Substitutions in a minibinder against a bacterial DUF427 protein

The binder covered a patch of strands and adjoining loops on a bacterial DUF427 domain-containing protein. This surface combined aromatic and other nonpolar side chains with a polar region built around a serine, a tyrosine and an arginine. All structures and effects on binding described here came from computation, not from experiment.

Target sequence: MTEQEHNAHVSPADAPYVAKVGGTVIARSDRAVILQEVSPRKTYPPVIYFPLEDVEQRHLLASDHHSFCPIKGDAGYYSLRTGGETLENAVWFYPDPLPMVAGVKGHVAFYPDRVTVEKV

Starting design, a 69-residue minibinder: PPPLPPEDYAYAAYRYFRRVRRELGSSREGRLLRAVLVAEILAYLRKNKGEEYAEIFLRVLREEEAAEQ

The predicted pose of the binder on its target:
Amino acid sequence: MTEQEHNAHVSPADAPYVAKVGGTVIARSDRAVILQEVSPRKTYPPVIYFPLEDVEQRHLLASDHHSFCPIKGDAGYYSLRTGGETLENAVWFYPDPLPMVAGVKGHVAFYPDRVTVEKV
Amino acid sequence: PPPLPPEDYAYAAYRYFRRVRRELGSSREGRLLRAVLVAEILAYLRKNKGEEYAEIFLRVLREEEAAEQ
């Protein structure tokens, strides 16, 4: 039997999506993409990626935080500011994604424990 | 991004190493550079992810080398 390797696939979202913090809409897009990822050990929850230009820029704070993923590449971050609250490093993106996930370039994603992401 | 579990991270790191290893070839210089690359990957993992990640990477490396026998 062929072993299932770690794989990731990016495809256009099938509906518009919104990202919210509390009652504040921080992003809305009909051009989002979905990243689906699976390994031999785990099927990951799908991640919705929003075009950066569809994020309300007034909520984004620059961050010098970085991380690396051997599947997706180097990640950069933004923090979110809403209503006097700062959610540190709540947004990530891959400025130069590895080939398997090239489709997330120019898009950002949000941590679901701090940002609600849902279909419109 | 949500972190990969240590096992998935280490296997993905090994897959990346394997790809680079193929590019280096089997010459004496290629073999030396492979040893350097392994050392650098372990140093990165220990510094940035923790000893568990490095231990899993080493286990995978040894298992794959044994399978090549």

The starting design met the target through its N-terminal loop and first helix. Binder Pro1 and Pro2 lay against target Trp92, and binder Leu4 and Pro5 against target Tyr44. In the helix, Asp8 hydrogen-bonded to target Ser39 and Tyr44 and formed a salt bridge with target Arg41, while binder Tyr9 and Ala12 covered target Pro70.

Due to the substitution of Pro1 to Met in the binder's loop, the predicted interaction was undermined. Proline had rested against target Ala75, Tyr77 and Trp92. Methionine kept Trp92 but shifted toward target Tyr111 and Pro112, and binder Asp8 lost its salt bridge. The compact ring may have helped to seat the loop and the helix beyond it.

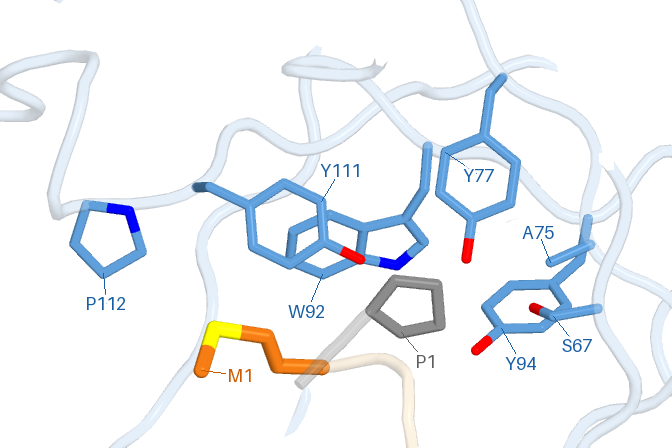
Pro1 to Met near target Tyr77, Trp92 and Tyr111, with the old side chain in gray, the new one in orange and target residues in blue. Throughout, dashed lines are the polar contacts of just the one model drawn; the discussion ignores those that don't recur across predictions.

Modelled binding, given Tyr9 to Met and Tyr11 to Phe in the first helix, dropped. Tyr9 had touched target Pro70 and hydrogen-bonded to the backbone of target Phe68, while Tyr11 had leaned on target Arg41. Both substitutions removed a hydroxyl, but the variant could not be placed reliably, and neither could be singled out.

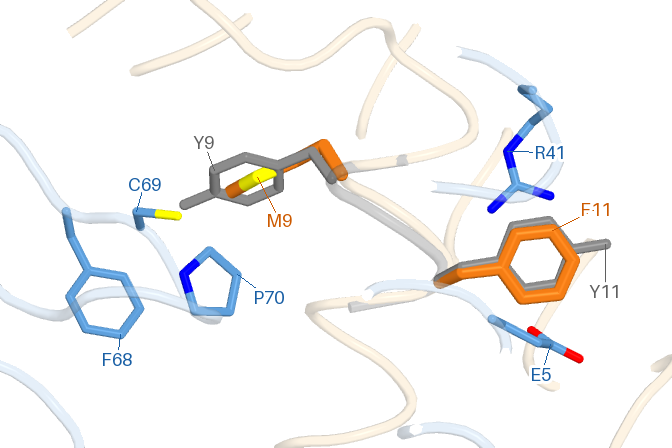
Tyr9 to Met and Tyr11 to Phe, with target Arg41, Phe68 and Pro70.

When the binder took on Pro1 to Trp and Pro5 to Trp, its engagement with the target was predicted to be severely impaired. These loop prolines had sat against target Trp92 and Tyr44, respectively, and no dependable binding arrangement emerged without them. Added bulk and a looser backbone could each have contributed.

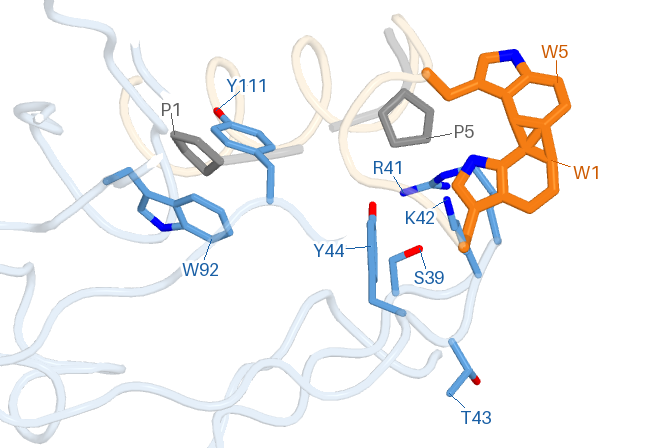
Pro1 to Trp and Pro5 to Trp laid onto the earlier design's pose, with target Tyr44, Trp92 and Tyr111.

Ala12 to Glu, in the first helix, greatly undermined the computed interaction. The alanine methyl had nestled against target Pro70 and Ile71, whereas the variant's position on the target was uncertain. A longer, charged side chain probably suited this close nonpolar contact poorly, since burying a carboxylate strips away its water.

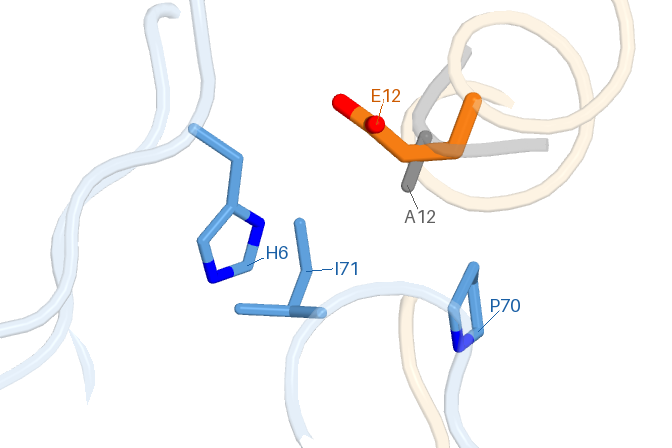
Ala12 to Glu beside target His6, Pro70 and Ile71.

Predicted binding, given Tyr44 to Arg in the binder's second helix, fell. The tyrosine had only grazed target Phe68, and arginine found no lasting partner. Even a marginal contact between aromatic rings may have been useful, although it was thin evidence on which to explain the loss.

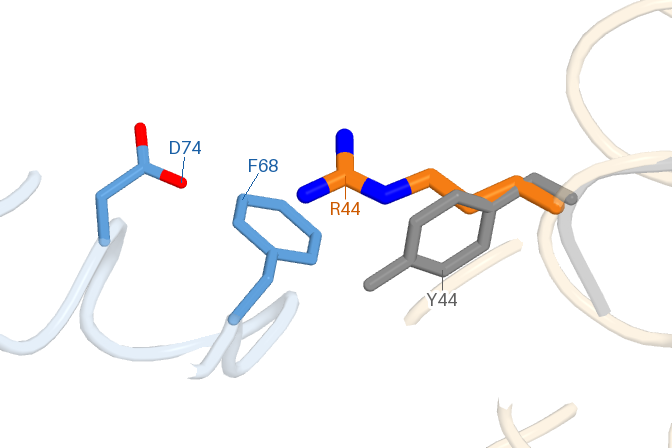
Binder Tyr44 to Arg, with target Phe68 and Asp74.

With Ala12 to Leu, the binder's engagement was expected to be impaired. Leucine kept target Pro70 and reached target His6, but gave up Ile71. Binder Tyr16 gained a hydrogen bond to the Pro70 backbone, while binder Tyr9 lost its own hydrogen bond and Tyr11 left target Arg41. Extra volume seemed to unsettle the helix even without a charge.

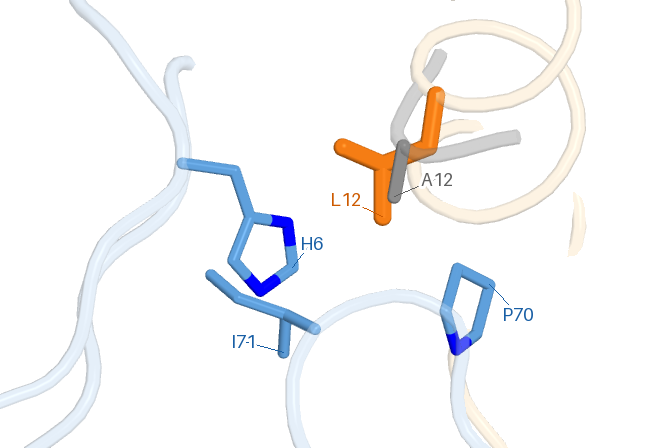
Ala12 to Leu, with target His6, Pro70 and Ile71.

Due to Glu7 to Met, near the start of the first helix, the modelled interaction was reinforced. Both side chains lay against target Arg41, but glutamate had made no salt bridge there, so methionine may have been a better partner for the arginine's hydrocarbon stem. The contacts did not fully explain the gain, since binder Tyr9 lost its hydrogen bond and binder Arg15 its salt bridge to target Glu5. This variant became the best design so far, and Met7 was carried forward.

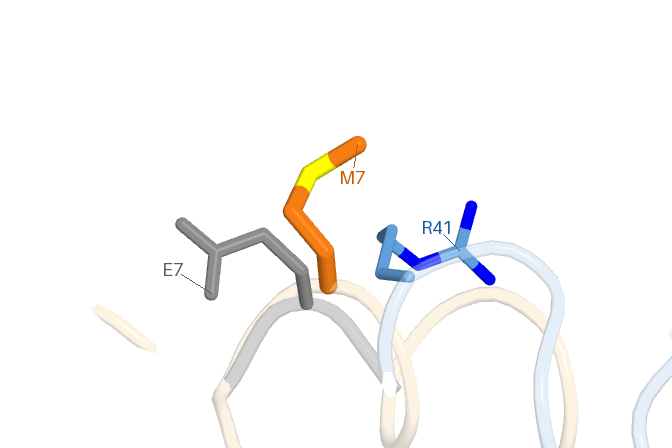
Glu7 to Met beside target Arg41.

Computed binding, given Tyr11 to Glu and Arg18 to Lys, dropped sharply from that new level. In the best design so far, Tyr11 lay against target Glu3 and Arg41, while Arg18, farther along the helix, formed a salt bridge with Glu3 and a hydrogen bond with target Gln4. The variant yielded no trustworthy complex, leaving each substitution's share unresolved.

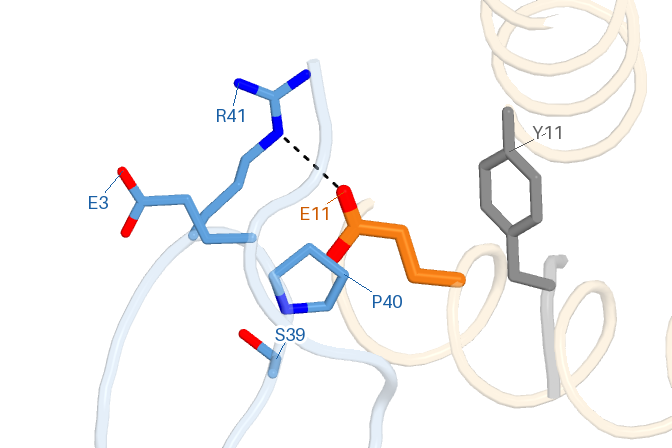
Tyr11 to Glu, with target Glu3, Pro40 and Arg41.

When the binder took on Pro5 to Asp and Tyr11 to Glu, its predicted engagement was impaired. Asp5 replaced the proline's ring contact on target Tyr44 with a backbone hydrogen bond, and Glu11 replaced the tyrosine's contacts with a salt bridge to target Arg41. The new polar bonds apparently did not repay the lost packing, perhaps because exposed polar groups interact nearly as well with water.

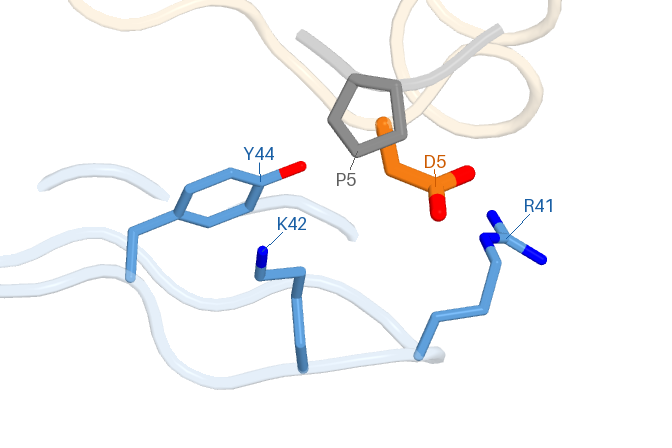
Pro5 to Asp, with target Arg41, Lys42 and Tyr44.

Met7 to Lys together with Asp8 to Lys severely undermined the predicted interaction. Both original residues had contacted target Arg41, and Asp8 had also bonded to target Ser39 and Tyr44. No convincing placement was found for the variant. Repulsion between the lysines and the arginine was a plausible cause, as was the loss of the aspartate's bonds.

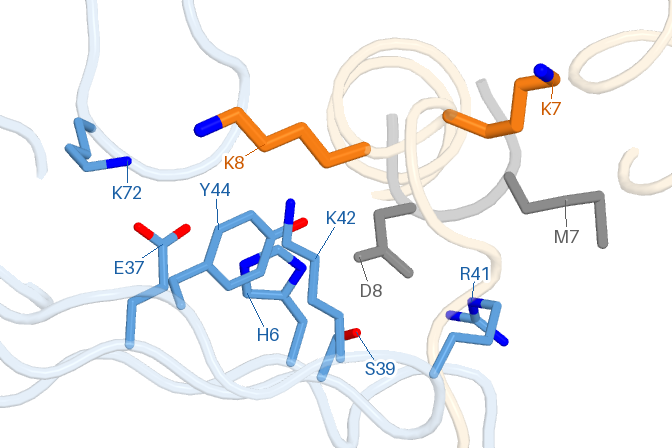
Met7 to Lys and Asp8 to Lys laid onto the earlier design's pose, with target Ser39, Arg41 and Tyr44.

Modelled binding, given Glu51 to Ala in the third helix, stayed about level. Neither residue made a persistent contact with the target, which probably explained the tolerance. Binder Arg15 regained its salt bridge to target Glu5 without evident benefit, and the substitution was not kept.

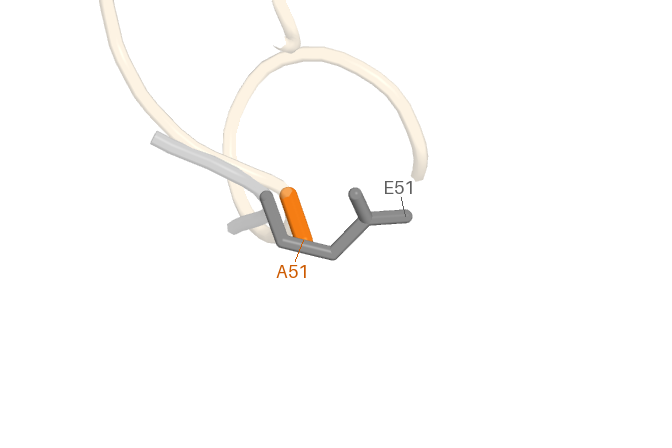
Glu51 to Ala, with no target residue close enough to be drawn.

With Tyr11 to Glu alone, the binder's engagement was predicted to be greatly impaired. The ring that had lain against target Glu3 and Arg41 was gone, and the bound arrangement became uncertain. Lost packing, or an acid brought close to Glu3, could have been responsible. Why the same substitution had cost less alongside Asp5 remained unclear.

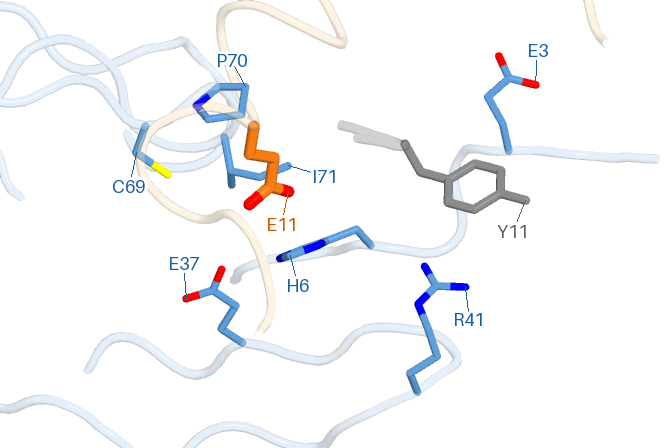
Tyr11 to Glu laid onto the earlier design's pose, with target Glu3, His6 and Arg41.

Val20 to Lys, in the first helix, left the computed interaction essentially undisturbed. Neither side chain held a contact with the target. Elsewhere, binder Tyr9 and Tyr44 gained hydrogen bonds to the backbone of target Phe68, and the latter tyrosine also settled against that residue. These additions brought no clear advantage, and the best design so far was unchanged.

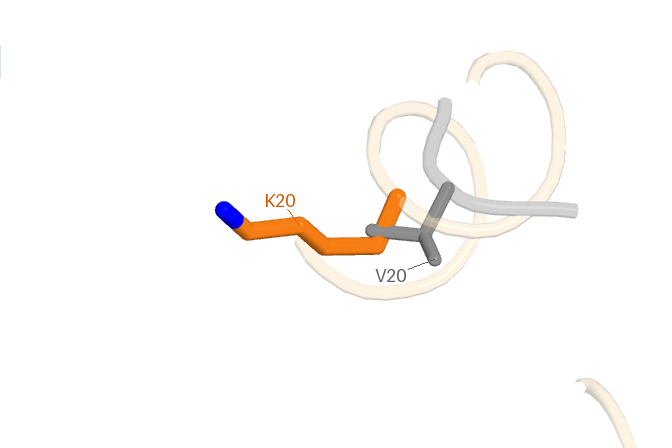
Val20 to Lys, with no target residue near enough to appear.

Predicted binding, given Tyr9 to Met alone, dropped steeply. Methionine still touched target Pro70, and binder Tyr44 gained contact with target Phe68, but binder Pro1 lost target Ala75 and binder Leu4 lost target Cys69. Tyr9 had no hydrogen bond to lose in the best design so far, so its value probably lay in the flat aromatic face it offered to Pro70.

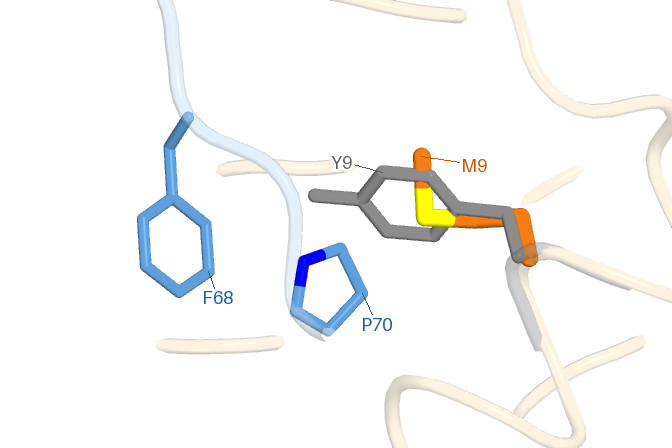
Tyr9 to Met beside target Phe68 and Pro70.

When the binder took on Ala12 to Val, its modelled engagement was impaired. Valine retained target Pro70 and Ile71 and added His6. Binder Arg15 and Tyr16 gained polar contacts, although binder Pro2 came away from target Trp92. Taken with glutamate and leucine, this suggested that the helix sat best with a very small side chain here, whatever contacts a larger one added.

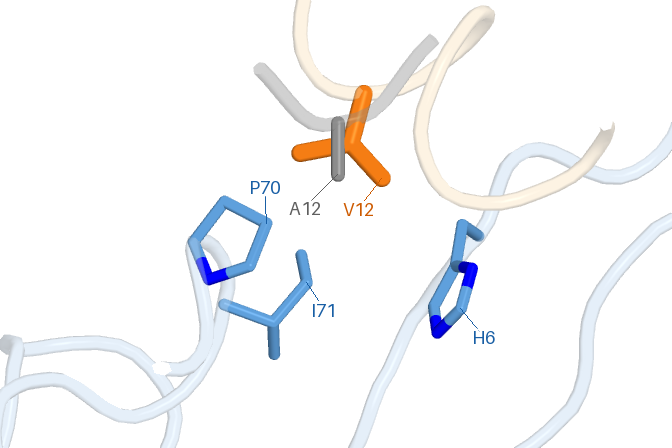
Ala12 to Val, with target His6, Pro70 and Ile71.

Due to Met7 to Ile and Tyr16 to Leu, both in the first helix, the predicted interaction was undermined. Isoleucine stayed against target Arg41, as methionine had. Leu16 contacted target Pro70, whereas the tyrosine had only brushed target Leu98. These contacts did not explain the decline or show which substitution caused it.

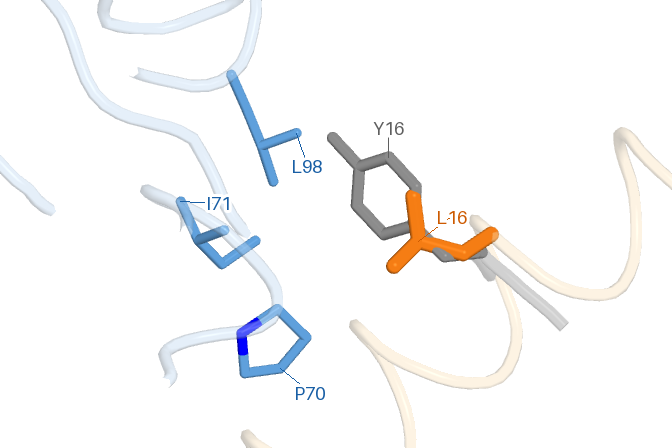
Tyr16 to Leu, with target Pro70, Ile71 and Leu98.

Computed binding, given Leu4 to Gln and Asp8 to Glu, fell sharply. Leu4 had tucked the binder's loop among target His6, Tyr44, Cys69 and Pro70, next to the polar network around Asp8. The variant had no well-defined position on the target. A polar amide in the leucine's place and a longer acid in that network were both possible causes.

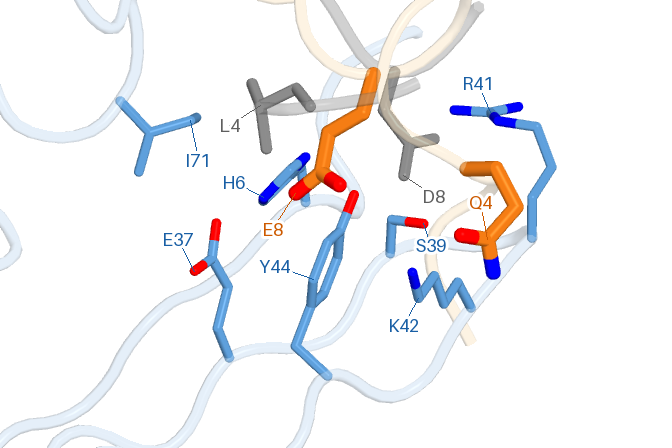
Leu4 to Gln and Asp8 to Glu laid onto the earlier design's pose, with target His6, Ser39, Arg41 and Tyr44.

With Asp8 to Glu alone, the binder's engagement was also expected to be severely impaired. Aspartate had touched target His6 and bonded to target Ser39, Tyr44 and Arg41, but glutamate gave no reliable complex. Because the charge was unchanged, the likely problem was geometry, with an extra methylene moving the carboxylate out of register with its partners.

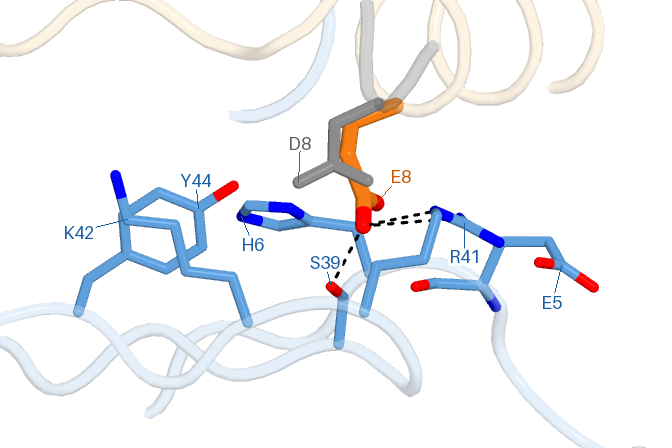
Asp8 to Glu, with target His6, Ser39, Arg41 and Tyr44.

Due to Val20 to Lys and Ile41 to Leu, the predicted interaction was strongly reinforced. Lys20, like valine, stayed clear of the target, but Leu41 in the second helix reached target Phe68, which isoleucine had not. Binder Tyr44 gained contact with target Ser67, and both it and Tyr9 hydrogen-bonded to the Phe68 backbone, while binder Pro1 lost target Ala75 and Tyr111. Lys20 alone had produced those hydrogen bonds without a gain, which pointed to the differently branched leucine as the deciding change, although it was never tried without Lys20. Both substitutions were kept.

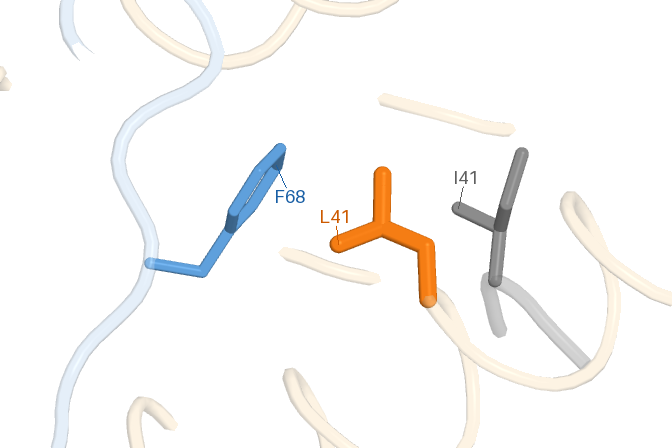
Ile41 to Leu beside target Phe68.

The best design overall carried Glu7 to Met, Val20 to Lys and Ile41 to Leu. It was predicted to bind far better than the starting design, and its interface was modelled with confidence.

Final sequence: PPPLPPMDYAYAAYRYFRRKRRELGSSREGRLLRAVLVAELLAYLRKNKGEEYAEIFLRVLREEEAAEQ

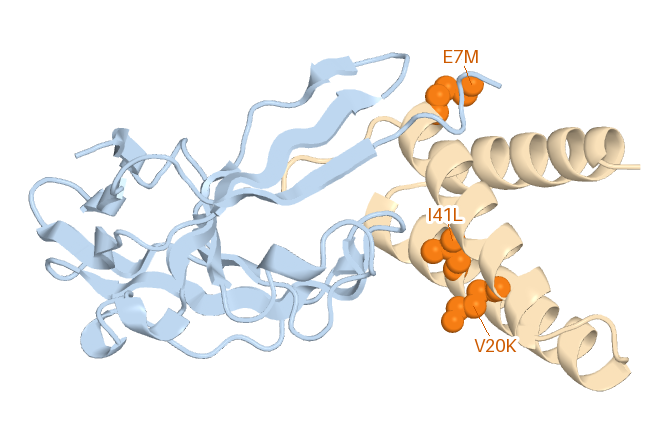
The whole final complex, with the target in pale blue, the binder in pale orange and the side chains that differ from the start as orange spheres.

The predictions favored a binder whose first helix matched the target closely in both size and chemistry. That meant aspartate at position 8 for target Ser39, Arg41 and Tyr44, tyrosine at 9 over target Pro70, tyrosine at 11 against target Arg41, and alanine at 12 against target Pro70 and Ile71. Methionine was preferred to glutamate at 7. In the binder's loop, the predictions favored keeping Pro1 against target Trp92, along with Leu4 and Pro5 against target Tyr44, although those two were changed only in combination with other positions. On the second helix, they favored leucine at 41 and tyrosine at 44 to cover target Phe68.

The changes to avoid, by the same predictions, were enlarging binder Ala12, lengthening Asp8, placing a pair of lysines beside target Arg41, and trading the interface rings for flexible or charged side chains. Binder positions 20 and 51, which made no steady contact, tolerated a change of charge. Extra hydrogen bonds and salt bridges did not reliably help, and the computed gains came with nonpolar side chains placed around an otherwise unchanged core of interface residues.